# Reshaping a Nanobody Interface on a DUF1540 Domain: A Worked Example

## The target and its site

The target is a DUF1540 domain-containing protein from *Clostridium*, and the sequence shown may be only one domain of it. The binder is a nanobody, a single antibody domain with three variable loops (CDR1 to CDR3). Structures and outcomes alike were computed, not measured: each reported effect rests on how a structure prediction model judged the interface.

Target sequence: MVLLQCSVHNCIHNNSNYCNLNQITIGGSNTYQPDGTNCENFINKSSALTNSISINTPYSNVNCKAEQCIYNKKLKCTANSIDISGYTSSTSEETLCATFQYNPN

Starting binder sequence: QVKLEESGGGLVQAGGSLRLSCAASGRTFSIAYLGWFRQTPGKERELVAAIDVEDGRTHYADSVKGRFTISRDNAKSTVYLQMNSLKPEDTAVYYCAAAAEGEYDYYWGPGTQVTVSS

Co-folded model of the target and the binder:
Amino acid sequence: MVLLQCSVHNCIHNNSNYCNLNQITIGGSNTYQPDGTNCENFINKSSALTNSISINTPYSNVNCKAEQCIYNKKLKCTANSIDISGYTSSTSEETLCATFQYNPN
Amino acid sequence: QVKLEESGGGLVQAGGSLRLSCAASGRTFSIAYLGWFRQTPGKERELVAAIDVEDGRTHYADSVKGRFTISRDNAKSTVYLQMNSLKPEDTAVYYCAAAAEGEYDYYWGPGTQVTVSS
Repeated sequence: MVLLQCSVHNCIHNNSNYCNLNQITIGGSNTYQPDGTNCENFINKSSALTNSISINTPYSNVNCKAEQCIYNKKLKCTANSIDISGYTSSTSEETLCATFQYNPN
Repeated sequence: QVKLEESGGGLVQAGGSLRLSCAASGRTFSIAYLGWFRQTPGKERELVAAIDVEDGRTHYADSVKGRFTISRDNAKSTVYLQMNSLKPEDTAVYYCAAAAEGEYDYYWGPGTQVTVSS
């Protein structure tokens, strides 16, 4: 599990800067920059579904398709913590993993 | 597909100890994480402790560090919460939770009440 902070407050899964999902997937195959990544599980709150249990946990399992990241091991994130951002995002592509670091090796 | 059953809750005096158990059944081979959450009326379910099934790493809420210990039976899909030095603030319904591979929502047990009297 990874300490997951998320500032995408218009995502239906966001609860006080944390994620209610037990796991997420970070996209961004073949990127070398954080803005080439995204949270594939983003859903805009305007989708109007509100029946999930409200959960307070800082941890989620993080799968990651961004194989160029130093923290990616076998498509899983091994960082102790990550930060997902996406200033007023309306789509998944407007979100990003701000913790992404390109691994030149 | 995963069923969870808690046991071991009850009434205990402050400073005392309890041990909670959670037995998992069904498609237990897909469980990636097991843990404990707790909830008081009018509040969210909050994480207490979790254990990674593959590598055994543990995570604790700051409010329970040093007092609670999560462990798992290697031969069974059973997780334990040893609760020591209990405080009235620990009074809650304790839920066992499981995170399964490929599923985004937690599986939950029905919960067990823990009451710590002063």

Numbering runs sequentially along each chain, not by an antibody scheme. The target's site is mostly loop, rich in asparagine and exposed backbone, with greasier spots at Met1, Ile55 and Tyr59. In the starting pose, the binder's CDR3 ran along target Asn22 and Gln23, largely through backbone hydrogen bonds. Its framework residues Glu44, Arg45 and Leu47 held the target's 54–59 stretch.

## Trial 1: Y33L, D52L, A100V

Binder Tyr33, in CDR1, packed against target Met1 and Asn61 and hydrogen-bonded to Asn61 and to the backbone of Met1. Asp52 (CDR2) only grazed Met1, and Ala100 (CDR3) only grazed Gln23. With the three substitutions, the predicted association of this binder with the target deteriorated plainly, so the start was kept. The model gave no trustworthy pose. Leucine cannot replace tyrosine's hydrogen bonds, a possible factor, but the three effects cannot be separated.

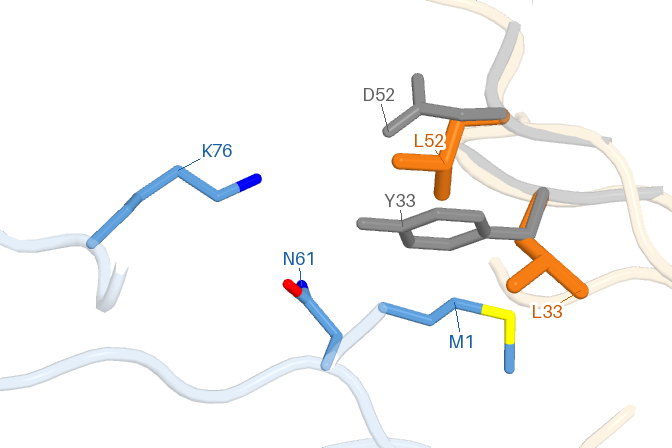
Y33L and D52L near target Met1, Asn61 and Lys76, with old side chains gray, new ones orange and the target's residues blue. These views use one predicted model apiece and draw its polar contacts as dashes; the text counts only contacts that most of the models share.

## Trial 2: D52Y, A99Q, Y106L

Asp52 was changed again, now to tyrosine. In CDR3, binder Ala99 packed on target Asn22, and Tyr106 packed on Asn22 and Ile55. Benchmarked against the best design so far, still the start, this variant ranked far lower for predicted binding and was dropped. Again no reliable pose emerged, so the contacts cannot say which substitution did the harm.

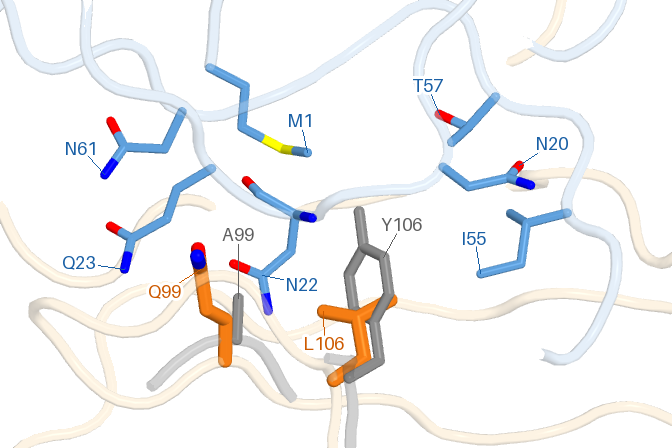
Y106L and A99Q near target Asn22, Ile55 and Thr57.

## Trial 3: A100H, E103T, D105T

Binder Glu103 and Asp105 hydrogen-bonded to the target through their backbones, Glu103 to Asn22 and Gln23, Asp105 to Asn22. Ala100 grazed Gln23. The model's output for this trio was heavily impaired binding to the target, and the start stayed in place. The interface could not be placed with confidence. Two negative charges were lost, but since both residues made their contacts through backbone, the contact record does not explain the size of the drop.

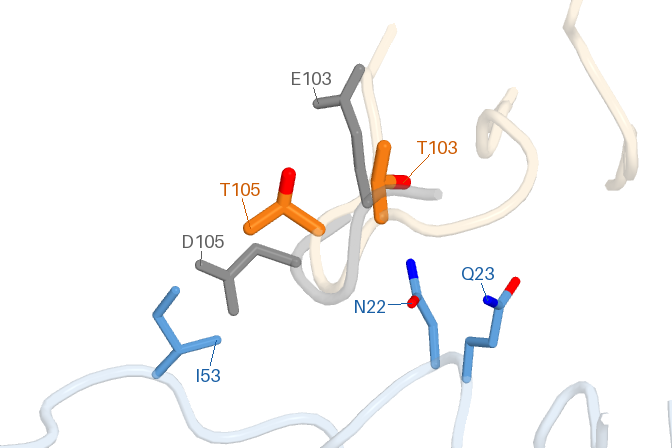
E103T and D105T near target Asn22, Gln23 and Ile53.

## Trial 4: Y104E

Here one residue changed alone. Binder Tyr104, in CDR3, packed on target Gln23 and Asn41 while its backbone hydrogen-bonded to Asn22. Y104E on the binder took predicted binding plainly down against the best design so far, and was not kept. No dependable pose was returned. Glutamate swaps an aromatic ring for a smaller, charged group, which probably cost the packing.

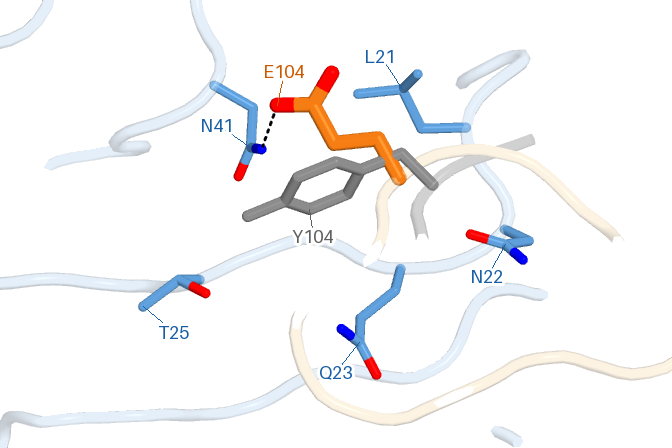
Y104E near target Asn22, Gln23 and Asn41.

## Trial 5: G102D, Y104F, Y106W

Tyr104 and Tyr106 both kept an aromatic ring in this trial, while binder Gly102, which brushed target Gln23, gained a charge. Together the substitutions seemed to diminish predicted affinity by a wide margin, leaving the start as the best design so far. With no confident placement of the binder, the loss cannot be assigned to any one of them.

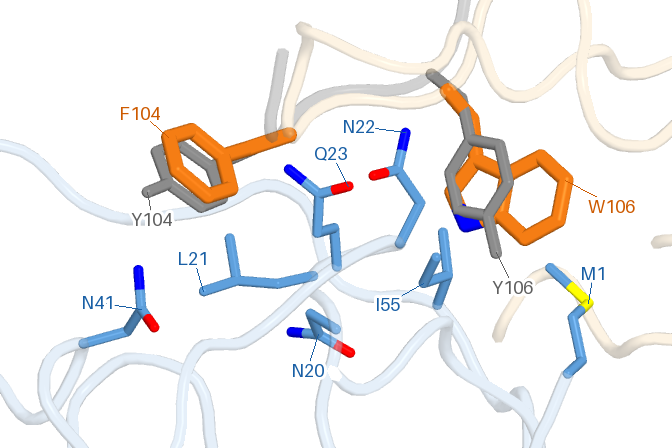
Y104F and Y106W near target Asn22, Gln23 and Ile55.

## Trial 6: H59F

Binder His59, in CDR2, packed on target Met1 and Tyr59. With H59F, the predicted association of this binder with the target improved plainly, and the substitution was carried forward. Phe59 packed on the same two residues. A nonpolar ring may suit these partners better than histidine. The contacts do not settle it, since a few were lost elsewhere, including the hydrogen bond from binder Tyr33 to target Asn61.

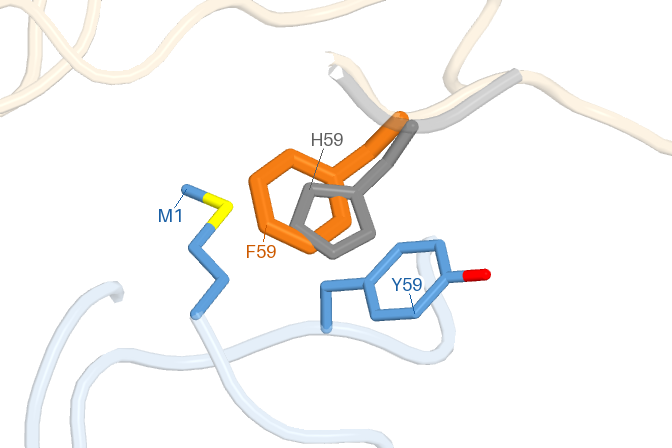
H59F near target Met1 and Tyr59.

## Trial 7: A32L, Y33H, A100V

In the new best design, binder Ala32 (CDR1) had no steady contact. Tyr33 packed on target Met1 and Asn61 and hydrogen-bonded to the Met1 backbone, and Ala100 grazed Gln23. Benchmarked against that design, the variant ranked lower for predicted binding and was set aside. Leu32 gained packing on target Asn22, Gln23 and Asn61, and His33 hydrogen-bonded to Asn61. Yet the whole pose shifted, and framework contacts were lost, among them packing by Phe37 and the hydrogen bond from Glu44 to target Asn15. Those losses may have outweighed the local gains.

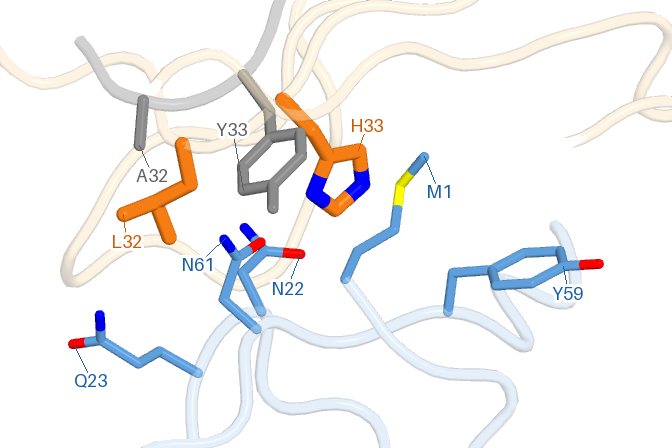
Y33H and A32L near target Met1, Asn22, Gln23 and Asn61.

## Trial 8: Y33H, E101S, G102L

Y33H returned in different company. Binder Glu101 and Gly102, at the tip of CDR3, merely grazed target Gln23. The model's output for this combination was plainly improved binding to the target, and all three substitutions were carried forward. His33 packed on target Met1 and Asn22 and hydrogen-bonded to Asn61, while Ser101 and Leu102 still only grazed Gln23. Binder Glu54 also formed a salt bridge with target Lys76. Histidine's polar ring may suit Asn61, but the gain belongs to the set.

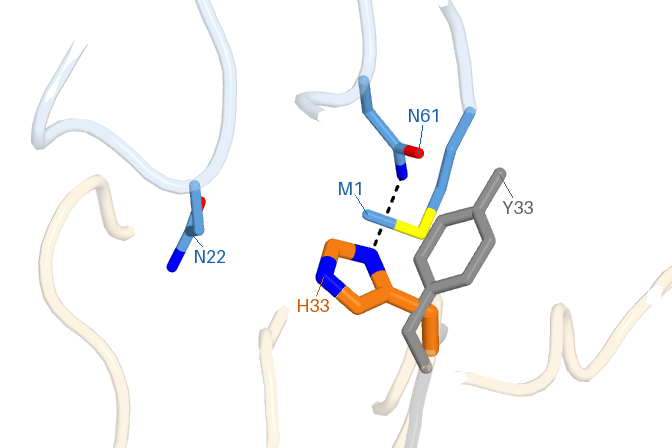
Y33H near target Met1, Asn22 and Asn61.

## Trial 9: A50P

Binder Ala50, in CDR2, packed on target Met1. A50P on the binder sent predicted binding far down against the best design so far, and was rejected. Pro50 still packed on Met1, and nearby residues even gained contacts, but framework Glu44 lost its hydrogen bond to target Asn15 and Arg45 lost its backbone pairing with Asn56. Proline's stiffness may have disturbed the binder's own backbone.

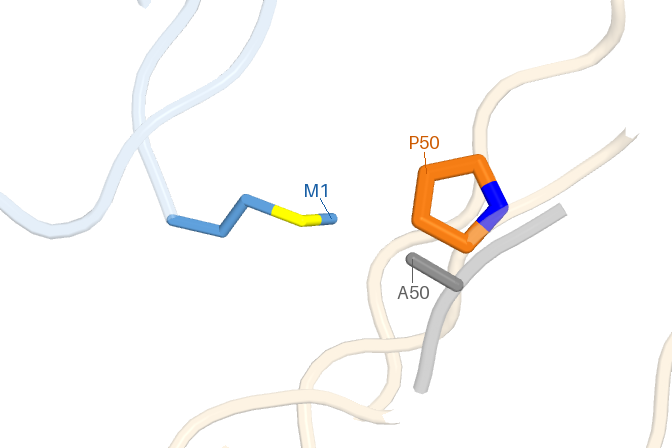
A50P near target Met1.

## Trial 10: A32L, F59G, S101E

Binder Ala32 now brushed target Asn61, Phe59 packed on Met1 and Tyr59, and Ser101 grazed Gln23. The three substitutions seemed to enhance predicted affinity plainly, and were carried forward. Leu32 packed on target Gln23 and Asn61, while Gly59 kept only light contact. Binder Asp52 gained a hydrogen bond to Asn61, and Arg57 gained bonds to the backbones of Met1 and Thr78. Removing the bulky ring at 59 may have made room for these polar neighbors, though no single substitution can claim the gain.

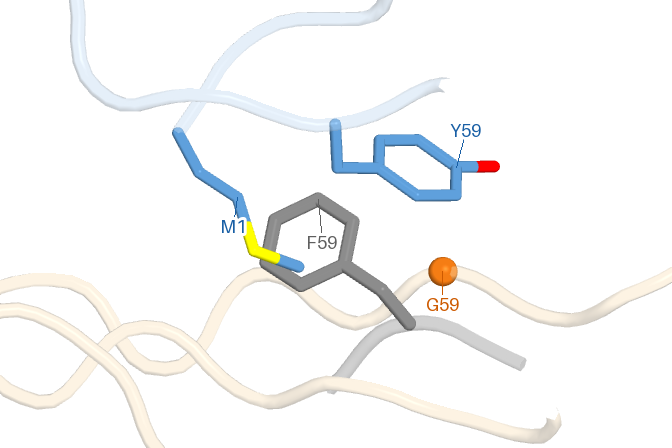
F59G near target Met1 and Tyr59.

## Trial 11: A50I, A99N, A100Q

Three small binder alanines grew larger. Ala50 packed on target Met1, Ala99 packed on Asn22, and the backbone of Ala100 hydrogen-bonded to Gln23. With these changes, the predicted association of this binder with the target deteriorated sharply, and they were discarded. Ile50 added packing on Tyr59, and Asn99 added a hydrogen bond to Asn22. Against that, the Glu44 and Arg45 framework contacts with target Asn15 and Asn56 were lost. Added bulk may have pushed the framework away.

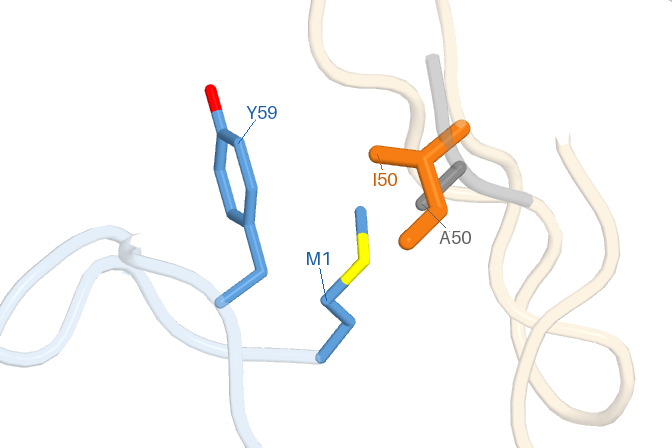
A50I near target Met1 and Tyr59.

## Trial 12: A50L, Y104F, Y106A

Tyr104 now packed on target Leu21 and Gln23, with its backbone still bonded to Asn22. Tyr106 packed on Asn22 and Ile55, and Ala50 on Met1. Benchmarked against the best design so far, this variant ranked far lower for predicted binding and went no further. No confident pose was available. Alanine removes the ring at 106, a plausible loss, but one that cannot be isolated here.

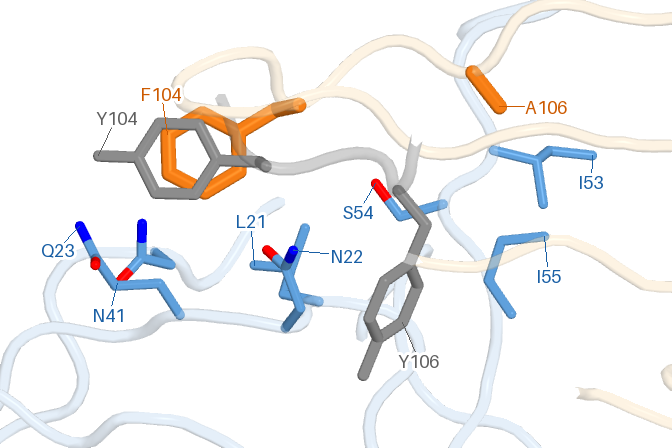
Y104F and Y106A near target Leu21, Asn22, Gln23 and Ile55.

## Trial 13: R57T, A100M, Y106R

Binder Arg57, in CDR2, hydrogen-bonded through its side chain to the backbones of target Met1, Thr78 and Ala79. Ala100 and Tyr106 kept the roles described above. The model's output was strongly impaired binding to the target, so the previous design stood. Thr57 hardly reached Met1. Arg106 found hydrogen bonds to Asn22 and to the Tyr59 backbone, without rescuing the variant. Threonine is probably too short to do arginine's work.

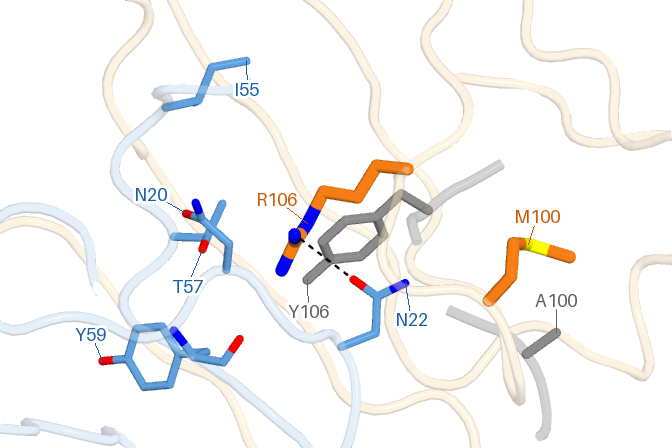
Y106R and A100M near target Asn22, Thr57 and Tyr59.

## Trial 14: T58V, A100H, E103D

Binder Thr58 (CDR2) brushed target Met1, while Ala100 and Glu103 bonded through their backbones, Ala100 to Gln23, Glu103 to Asn22 and Gln23. This trio on the binder left predicted binding about flat against the best design so far, which was retained. The backbone hydrogen bonds at 100 and 103 survived, and aspartate preserved the negative charge, which may be why little changed.

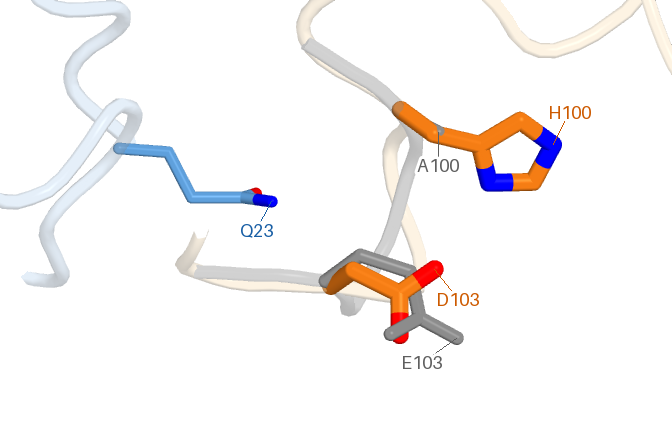
E103D and A100H near target Gln23.

## Trial 15: L32V, H33Y, G59A

This trial revisited three positions already altered. Leu32 packed on target Gln23 and Asn61, His33 packed on Met1 and Asn22 and bonded to Asn61, and Gly59 only brushed Met1 and Tyr59. The set seemed to diminish predicted affinity greatly, and was not adopted. Val32 kept only Asn61, and Tyr33 bonded to the Asn22 backbone instead of Asn61. Asp52 lost its bond to Asn61, and Arg57 lost two of its backbone bonds. Valine's smaller side chain may explain the reduced packing at 32.

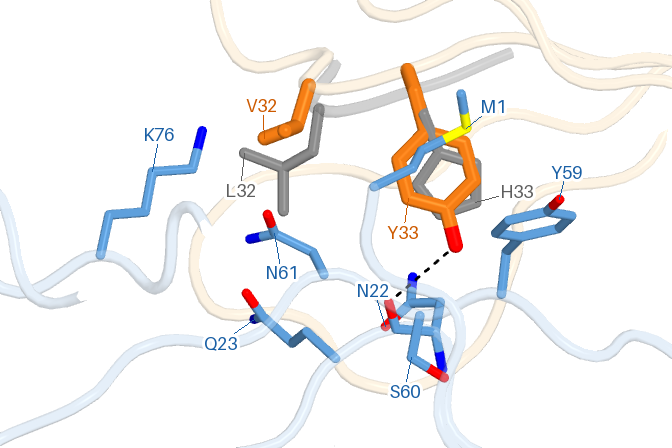
H33Y and L32V near target Met1, Asn22, Gln23 and Asn61.

## Trial 16: R57P, Y104F, Y106R

Arg57, with its three backbone partners on the target, was replaced along with both CDR3 tyrosines. With these substitutions, the predicted association of this binder with the target deteriorated severely, and the best design so far was unchanged. The model settled on no clear pose. Proline's side chain cannot hydrogen-bond, a likely cost at 57, though the three effects remain entangled.

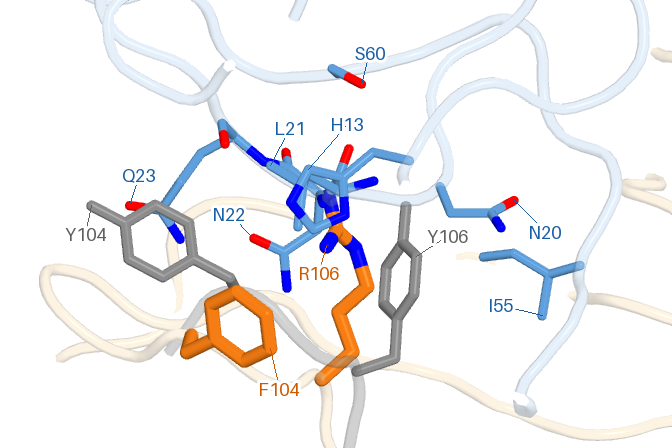
Y106R and Y104F near target Leu21, Asn22, Gln23 and Ile55.

## Trial 17: Y104K

Tyr104 was again changed alone. Benchmarked against the best design so far, the Y104K variant ranked far lower for predicted binding and was turned down. Lys104 just grazed target Asn20 and Asn22, losing the packing on Leu21 and Gln23 and the backbone bonds to Asn22. The Glu44 and Arg45 framework contacts with Asn15 and Asn56 went too. A flexible, charged chain is probably a poor stand-in for an aromatic ring here.

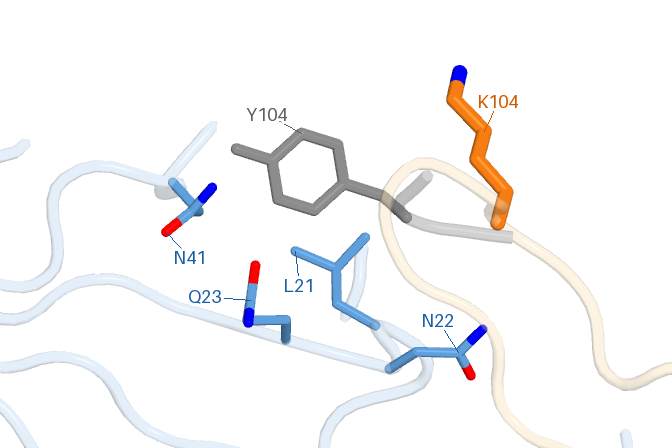
Y104K near target Leu21, Asn22, Gln23 and Asn41.

## Trial 18: L102G

Binder Leu102 touched target Gln23 through a backbone hydrogen bond. The model's output for L102G was essentially unaltered binding to the target, so the existing design was kept. Gly102 made the same backbone bond, which suggests that the leucine side chain contributes little.

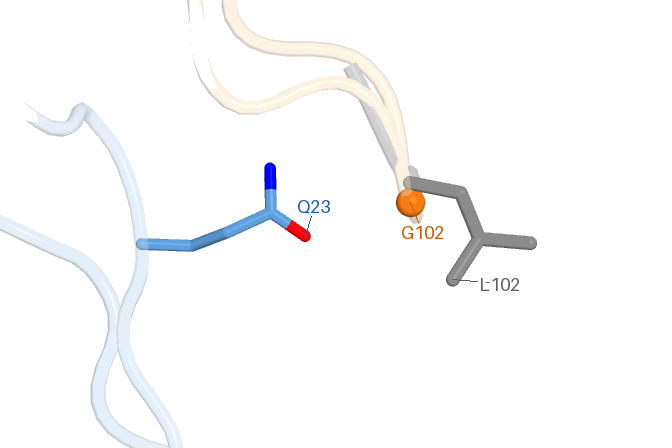
L102G near target Gln23.

## The final design

The best design overall was the one from Trial 10. It differs from the start by A32L, Y33H, H59G and G102L, position 101 having returned to glutamate. Its predicted binding ranked far above the start's.

Final binder sequence: QVKLEESGGGLVQAGGSLRLSCAASGRTFSILHLGWFRQTPGKERELVAAIDVEDGRTGYADSVKGRFTISRDNAKSTVYLQMNSLKPEDTAVYYCAAAAELEYDYYWGPGTQVTVSS

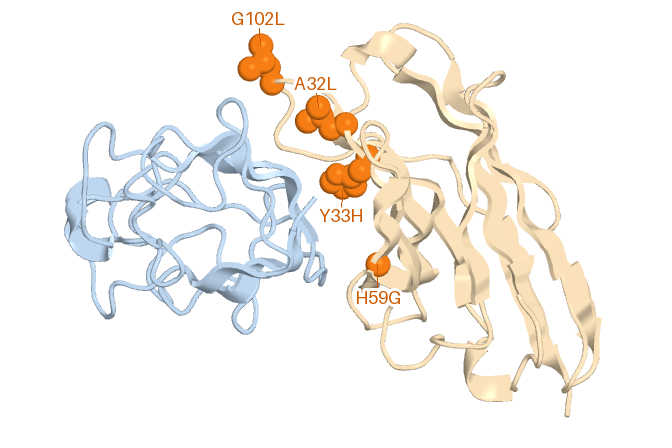
The whole final complex, target pale blue and binder pale orange, with the side chains that differ from the start as orange spheres.

## What this target wants from a binder

The predictions favor an aromatic residue at binder position 104, where it packs beside target Leu21 and Gln23. Both charged replacements, each tested alone, were predicted to bind worse. Phenylalanine there was only tried alongside changes at 106, so the value of tyrosine's hydroxyl is unknown. Tyr106, against Asn22 and Ile55, also looks worth keeping: every variant that changed it fell far behind, though always in company.

In CDR2, the predictions favor a small residue at 50. Proline alone was harmful, while isoleucine and leucine failed in combinations. Arg57 appears useful as a long, hydrogen-bonding side chain reaching target backbone, and both sets that replaced it did badly. Position 59 is less clear-cut: phenylalanine beat histidine, yet glycine then appeared in a better combination.

In CDR1, leucine at 32 and histidine at 33 belong to the best design, offering packing near Gln23 and Asn61 and a hydrogen bond to Asn61. Neither was tested alone, and both also appeared in a variant that did worse.

Along the tip of CDR3, the backbone does much of the work. Position 102 tolerated losing its side chain, and 103 accepted a shorter acid within a neutral set. Larger residues at 99 were found only in losing sets, and those at 100 mostly so.

The broadest caution is that new local contacts did not guarantee a better prediction. Several weaker variants gained some while losing the framework's hold on target Asn15 and Asn56, so a substitution is best judged by the whole interface.